Shaping a minibinder against lumazine synthase

The target is 6,7-dimethyl-8-ribityllumazine synthase from Pseudomonadota, an enzyme of riboflavin biosynthesis. Its site is a mostly helical surface where small and nonpolar side chains lie among charged ones.

Target sequence: MGRYAQIFEFEPNEDGKGLRIGIVMSRFNIDICEGLLSSCKASLVKHGVGLEDIRIATVSGALEIPLTLKKMAESGKYDALIALGSVVRGDTYHFEVVSNESASGIMRVGLDTGVPIANAILTTDTEHQATARMSEKGSEAGRVAIEMVRLLQAL

Starting binder, 63 residues: VVDEDFIEILRERFEHILRLFLKRLREMEENGEEPSPEELQEPYDIFVKNMRFLFKDFEEYQQ

A model of the two together, with the target as the first chain:
């Protein structure tokens, strides 16, 4: 029985046991991205994903993430995917282009393939804002990937 | 008995969090200006925030 009386709820399910997870991580701002990764890895393992079932590919920047995710999603080797990155605002419109187009591309891949993708590409005004968020957002990405797989399986 | 794989993950996270904190302190010193107590508060707050998530993960894993 769910939390909403008289209405069935697909309850959140964070059981990651047996799930195969693919990660695509940007090498741009690598220190922050590795912080996202360490927290994401801890979250996945905490929820039962085996380390041997996690695979990672690294790419130059956030704009390279959607195509890499598409290849992974189409392979049939992964139950869920995770994008890790950090885009920090500069003095040009480039920040908005990278931020918007990477997010749009990732959304498109998930919708086209049916493979859930947790997007943890940080888009911040400063590097310090990203450092302050890396643990929380990395952990959230791991949990969201698992929850989405289990929800889609139950639907 | 704690899972060695999970402990190793937490160790890597701690070392990374500490390295970023120390890197920030070195960068502030390299600017040629002694940071004020107020300026030091930011890197300290970020360090503490990230450490709190690490401790939360450890506590939740043991349950």

All structures and binding outcomes described here are computed predictions rather than measurements. The binder's first helix runs along the target from Asp31 to Leu51, while its second meets the stretch from His128 to Glu136 and reaches target Lys46. Each new design is made from, and compared with, the working design, meaning the best so far.

The first design combines I9L and F53T and scores about level with the start, which remains the working design. In the first helix, leucine keeps isoleucine's contacts with target Lys41, Ala42 and Val45 but loses Leu51. In the second, the smaller threonine retains target Ser135 and gives up Glu136. New hydrogen bonds to target Ser39 and Ser139 may offset these losses.

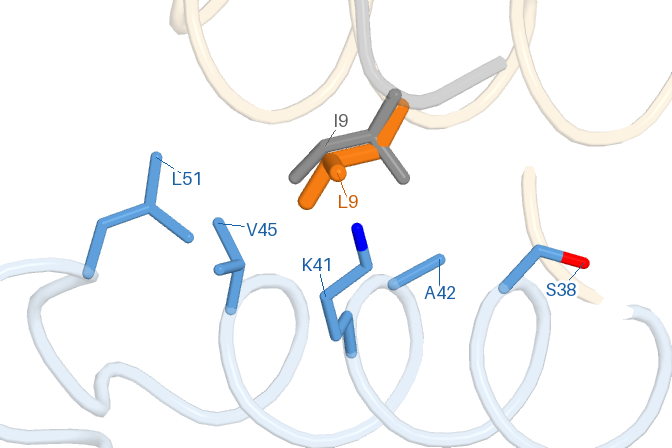
I9L beside target Lys41, Ala42, Val45 and Leu51, with the old side chain gray, the new one orange and the target's residues blue. Each close-up shows one of several predicted models, with close polar atoms joined by dashes; the text goes by what most predictions agree on, which may be fewer bonds.

With E12Q, K23G and D57P, the design scores far below the working design and cannot be placed reliably on the target. The original residues form salt bridges with target Lys41, Asp31 and Lys46, respectively. All three charges disappear, and glycine and proline tend to destabilize helices, so either effect could be responsible.

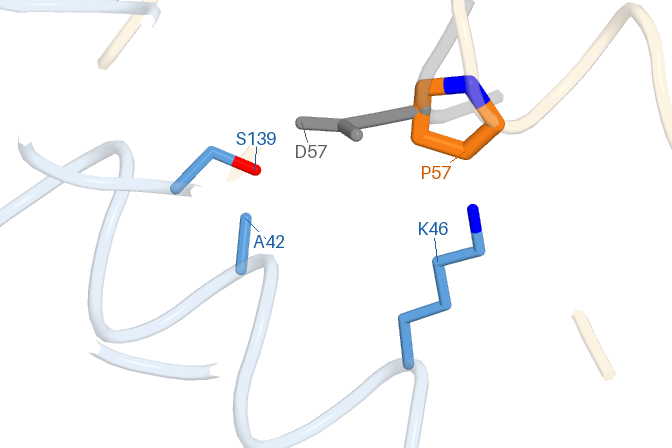
D57P with target Ala42, Lys46 and Ser139.

Pairing F6Y with I46K also scores far below, leaving the binder's position uncertain. Binder Phe6 originally rests against target Ala42, Val45 and Lys46, and binder Ile46 against target His128, Thr131 and Ala132. Placing a charge in the latter patch is plausibly costly, although the edits are not separated.

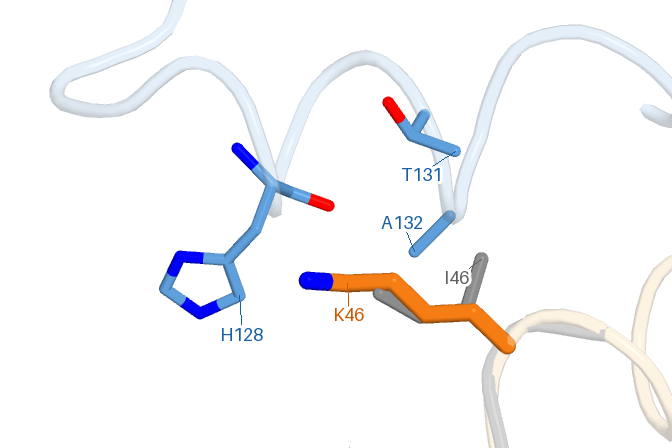
I46K with target His128, Thr131 and Ala132.

F53H and Y61W leave the score essentially unchanged and are not kept. Histidine preserves phenylalanine's contacts with target Ser135 and Glu136, whereas tryptophan, near the end of the second helix, only grazes target Lys46, against which tyrosine lies. Both positions appear to tolerate a different ring.

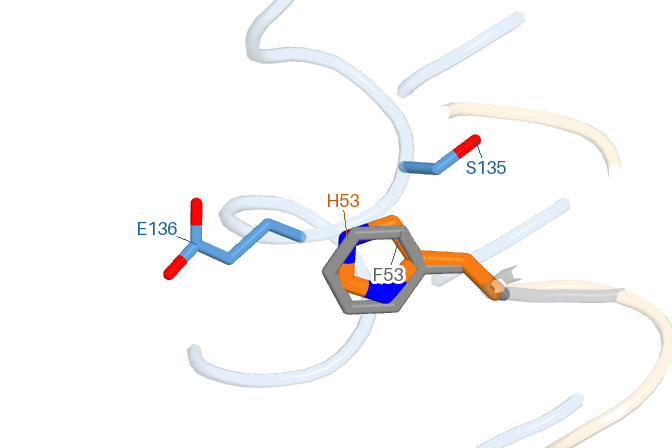
F53H beside target Ser135 and Glu136.

The design carrying R13T and E60R falls far below the working design, with no dependable arrangement of the complex. Beforehand, binder Arg13 lies across target Ser38, Ser39 and Ala42, and binder Glu60 pairs with target Lys46. Reversing the charge beside that lysine probably creates repulsion, though the threonine may contribute.

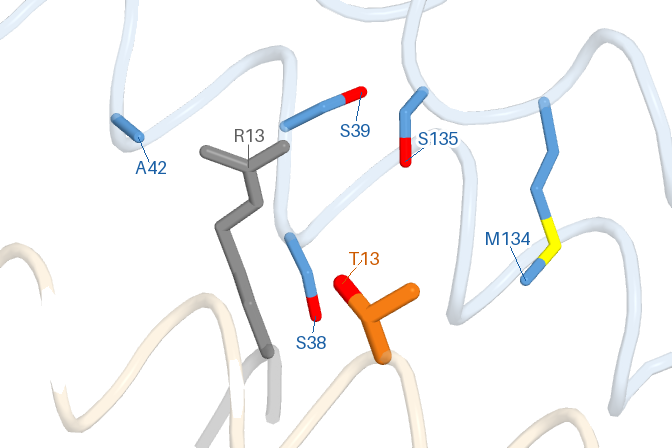
R13T with target Ser38, Ser39 and Ala42.

For R24Y and E42D, the score is about the same, so the start stays in place. Tyrosine exchanges arginine's hydrogen bond to target His128 for bonds to Glu127 and Thr131, while binder Asp42 bonds to the histidine that Glu42 only touches. The polar contacts seem to be rearranged without net benefit.

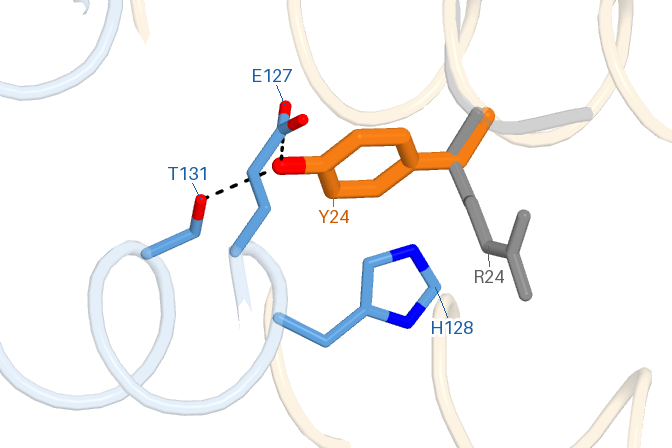
R24Y beside target Glu127, His128 and Thr131.

Together, F6Y, I9L and R13E score above the start and give a new working design. Binder Glu13 hydrogen-bonds to target Ser39, whose hydroxyl is a natural partner for a carboxylate. Binder Tyr6 keeps target Ala42 and Lys46, while binder Leu9 still covers target Val45. No single edit can be credited, but tyrosine's presence here points to I46K as the likelier cause of the earlier fall with F6Y.

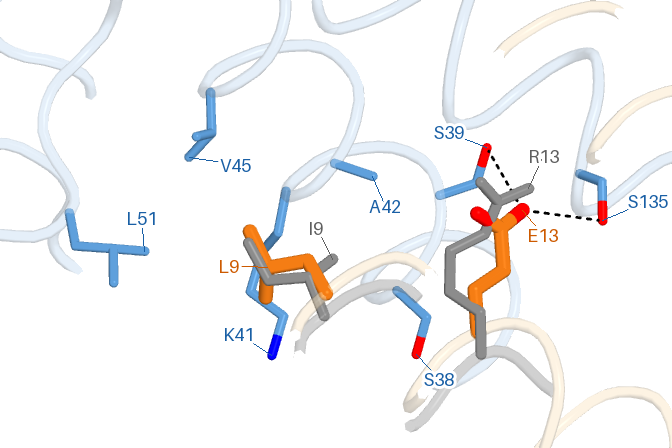
I9L and R13E with target Ser38, Ser39, Lys41, Ala42 and Val45.

Adding R24M and F53T puts the score above that of the working design, and both edits are carried forward. Binder Arg24 by now has no lasting contact, whereas methionine lays its flexible, nonpolar chain against target His128. Threonine keeps only target Ser135, releasing Glu136 and Ser139, which gain a salt bridge from binder Lys49 and a hydrogen bond from binder Asp57, respectively. Removing the bulky ring may make room for these polar partners, though either edit could account for the gain.

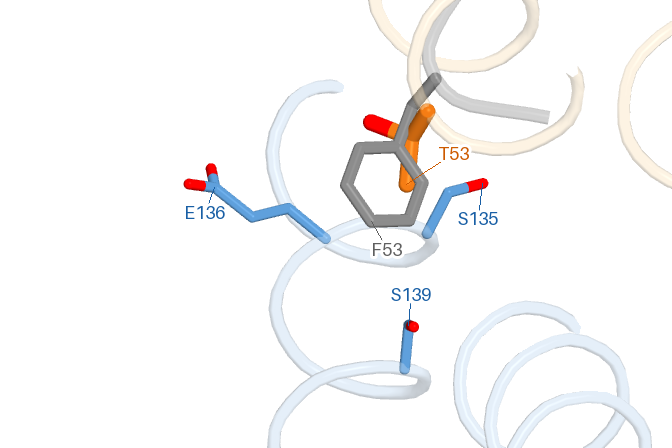
F53T beside target Ser135, Glu136 and Ser139.

E13I with K49T scores level with the working design and is set aside. Isoleucine still lies against target Ser38 and Ser39 but cannot form the hydrogen bond. Threonine loses lysine's salt bridge to target Glu136 and its bond to the backbone of Ala132. These polar links therefore look dispensable, unless a new contact between binder His16 and target Met134 compensates.

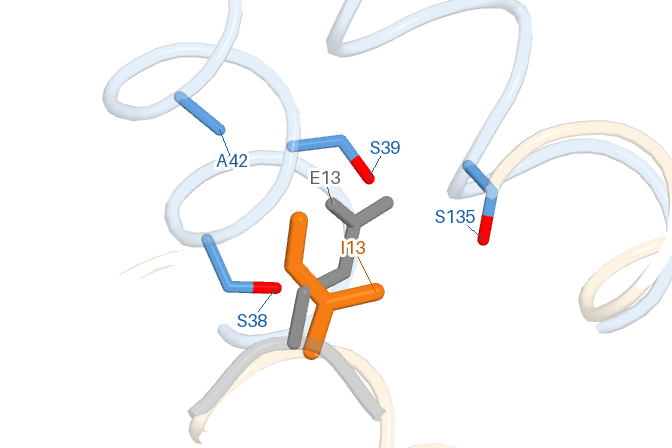
E13I with target Ser38, Ser39, Ala42 and Ser135.

A design with Y6D and K23Y scores far below. Aspartate gives up the ring's packing against target Ala42 and Lys46 and merely brushes Val45, a patch poorly suited to a short, charged side chain. Binder Tyr23 forfeits the salt bridge to target Asp31 and hardly reaches Glu127. Binder Leu9, Glu13 and His16 also lose contacts, suggesting that much of the first helix is unsettled.

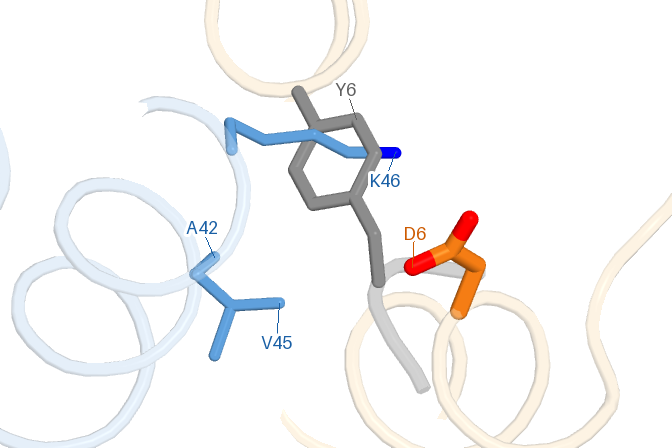
Y6D beside target Ala42, Val45 and Lys46.

I46S and Y61V score below the working design. Serine still meets target Thr131 and Ala132 but no longer His128, and the neighboring binder Glu42 and Lys49 lose hydrogen bonds. Valine retains tyrosine's contact with target Lys46, so the loss of nonpolar bulk at binder position 46 is the more evident explanation, though it is not isolated.

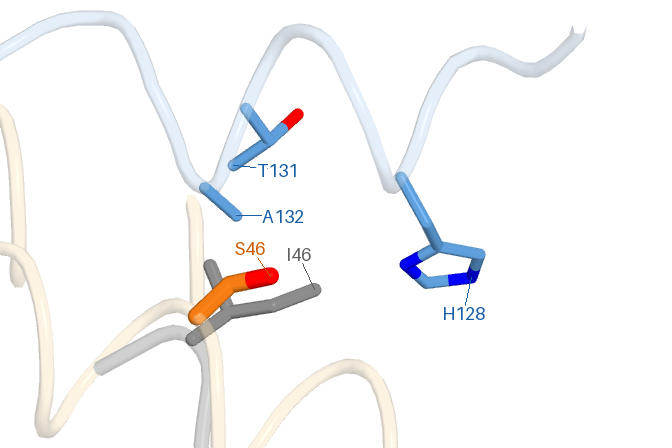
I46S with target His128, Thr131 and Ala132.

When L20Y, E42N and K49Q are combined, the design scores far below. Binder Leu20 touches target Asp31, Thr131 and Met134, spanning both stretches of the site, and the larger tyrosine loses Met134. Asparagine drops glutamate's hydrogen bond to target His128, from which binder Met24 also separates, and neutral glutamine loses the salt bridge to target Glu136. Since a design with K49T tolerates that last loss, suspicion falls on the other two edits.

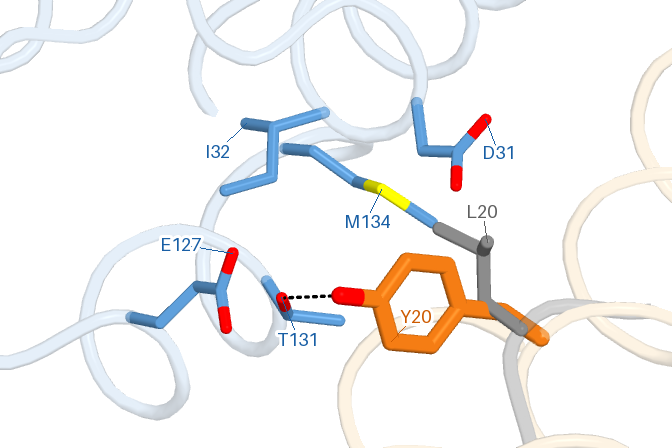
L20Y among target Asp31, Ile32, Thr131 and Met134.

The combination of D5M, L9V and I46F scores below the working design. Early in the first helix, methionine adds target Val45 to its contact with Leu51, and valine regains Leu51. Binder Phe46, however, trades target His128 and Ala132 for Met134 while keeping Thr131, and binder Met24 and Glu42 lose interactions with the histidine. The ring may fit this patch poorly enough to outweigh the contacts gained elsewhere.

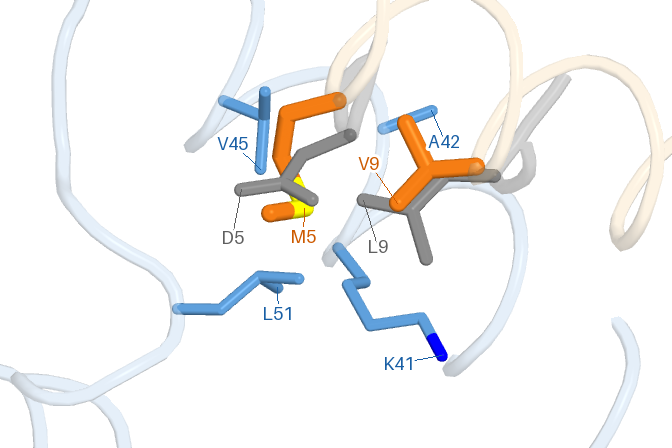
L9V and D5M with target Lys41, Ala42, Val45 and Leu51.

With E15R, H16Q and T53V, the score barely moves and the working design stands. Binder position 15 makes no regular contact in either form. Glutamine loses histidine's hydrogen bonds to the backbone of target Asp31 and Gly35 and lies against Glu34 and Ser38, while valine touches target Glu136 as well as Ser135. The contacts do not explain why the lost bonds cost so little.

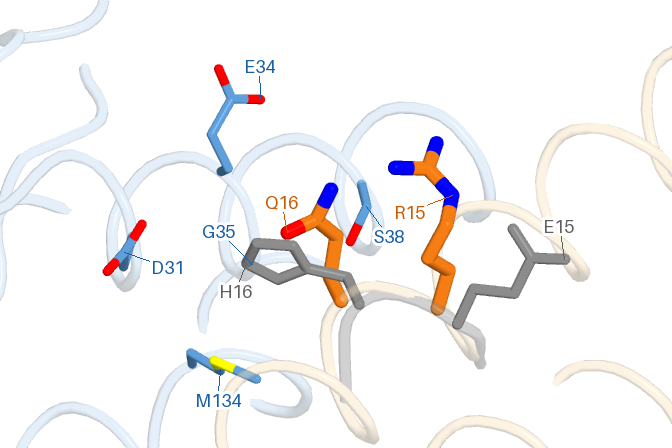
H16Q and E15R with target Asp31, Glu34, Gly35 and Ser38.

E60D and Y61L bring the score below that of the working design. The shorter aspartate preserves the salt bridge to target Lys46, but leucine loses tyrosine's packing against it. That loss may matter, yet tryptophan is tolerated at binder position 61 with very little contact, so the cause remains unclear.

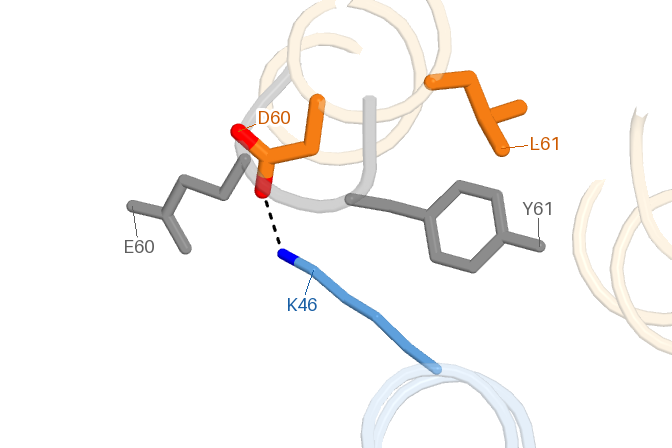
E60D and Y61L beside target Lys46.

Carrying L9A, E42N and I46W, the design scores far below and yields no trustworthy complex. Alanine removes most of the side chain covering target Lys41, Ala42 and Val45, asparagine replaces a hydrogen-bond partner of target His128, and tryptophan is probably too large for isoleucine's place against target Thr131 and Ala132. Any of these could contribute.

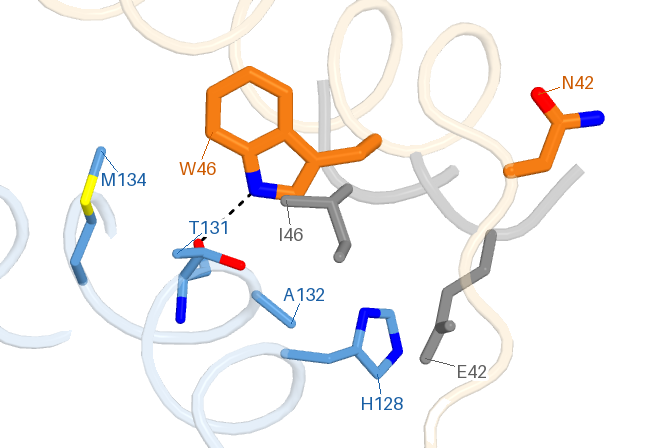
I46W and E42N with target His128, Thr131, Ala132 and Met134.

L20M, P43V and V48M score above the working design and are all retained. Binder Met20 keeps leucine's contacts with target Asp31, Thr131 and Met134, where its unbranched chain may settle more easily. Binder Val43 just reaches target His128, unlike the proline, and binder position 48 stays out of contact. Replacing a proline could also steady the second helix, but the contacts alone do not identify the source of the gain.

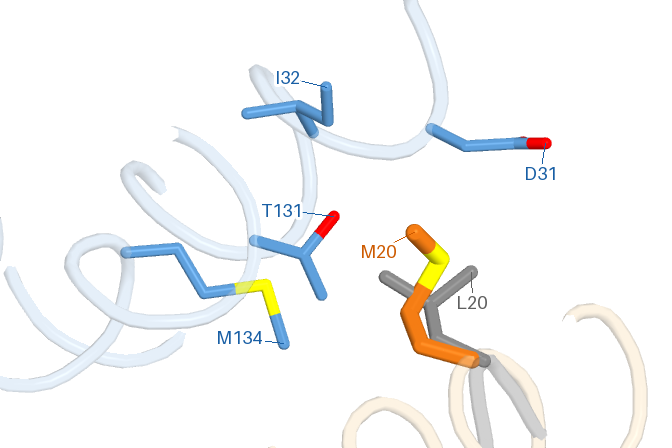
L20M among target Asp31, Ile32, Thr131 and Met134.

The design with E33K, K49M and Q62L scores about level and is not adopted. Binder positions 33, in the loop, and 62, near the chain's end, have no consistent target contact before or after. Methionine keeps target Ala132 but removes both lysine's attraction to Glu136 and its proximity to the positive Arg133, effects that may cancel.

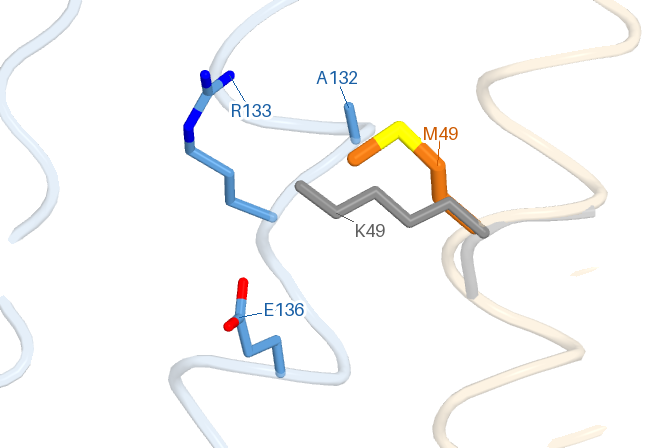
K49M beside target Ala132, Arg133 and Glu136.

The best design overall carries F6Y, I9L, R13E, L20M, R24M, P43V, V48M and F53T. It scores far above the start, and its interface is predicted with confidence.

Final binder: VVDEDYIELLREEFEHILRMFLKMLREMEENGEEPSPEELQEVYDIFMKNMRTLFKDFEEYQQ

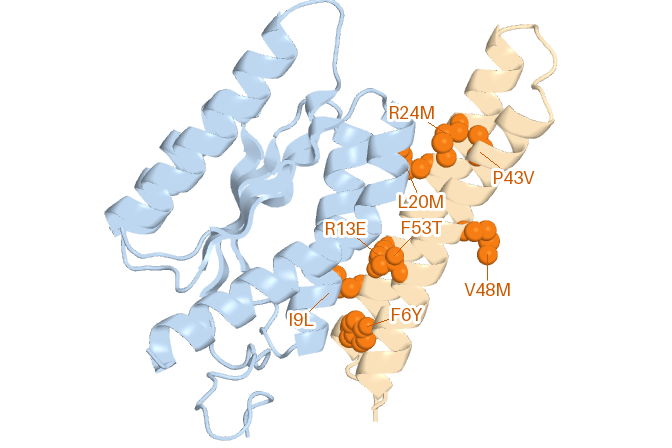
The final complex, with the target pale blue, the binder pale orange and the side chains that differ from the start as orange spheres.

Against this target, the predictions favor medium-sized nonpolar side chains at binder positions 20, 24 and 46, where two methionines and an isoleucine cover target His128, Thr131, Ala132 and Met134, with binder Glu42 bonding to the histidine. An aromatic ring at binder position 6 and leucine at 9 suit the patch around target Ala42 and Val45. Complementary charges border these patches: binder Glu12 meets target Lys41, binder Lys23 meets target Asp31, and binder Asp57 and Glu60 meet target Lys46, with binder Tyr61 alongside. Glutamate at binder position 13 and threonine at 53 suit the nearby target serines, though these positions, like 16 and 49, accept some alternatives.

Because the edits come in groups, the cautions are inferences. The predictions disfavor charged, small polar or aromatic residues at binder position 46, aspartate at 6, a bulky ring at 20 and asparagine at 42. They also argue against putting glycine or proline within the helices, and against removing or reversing the charges that face target Asp31 and Lys46.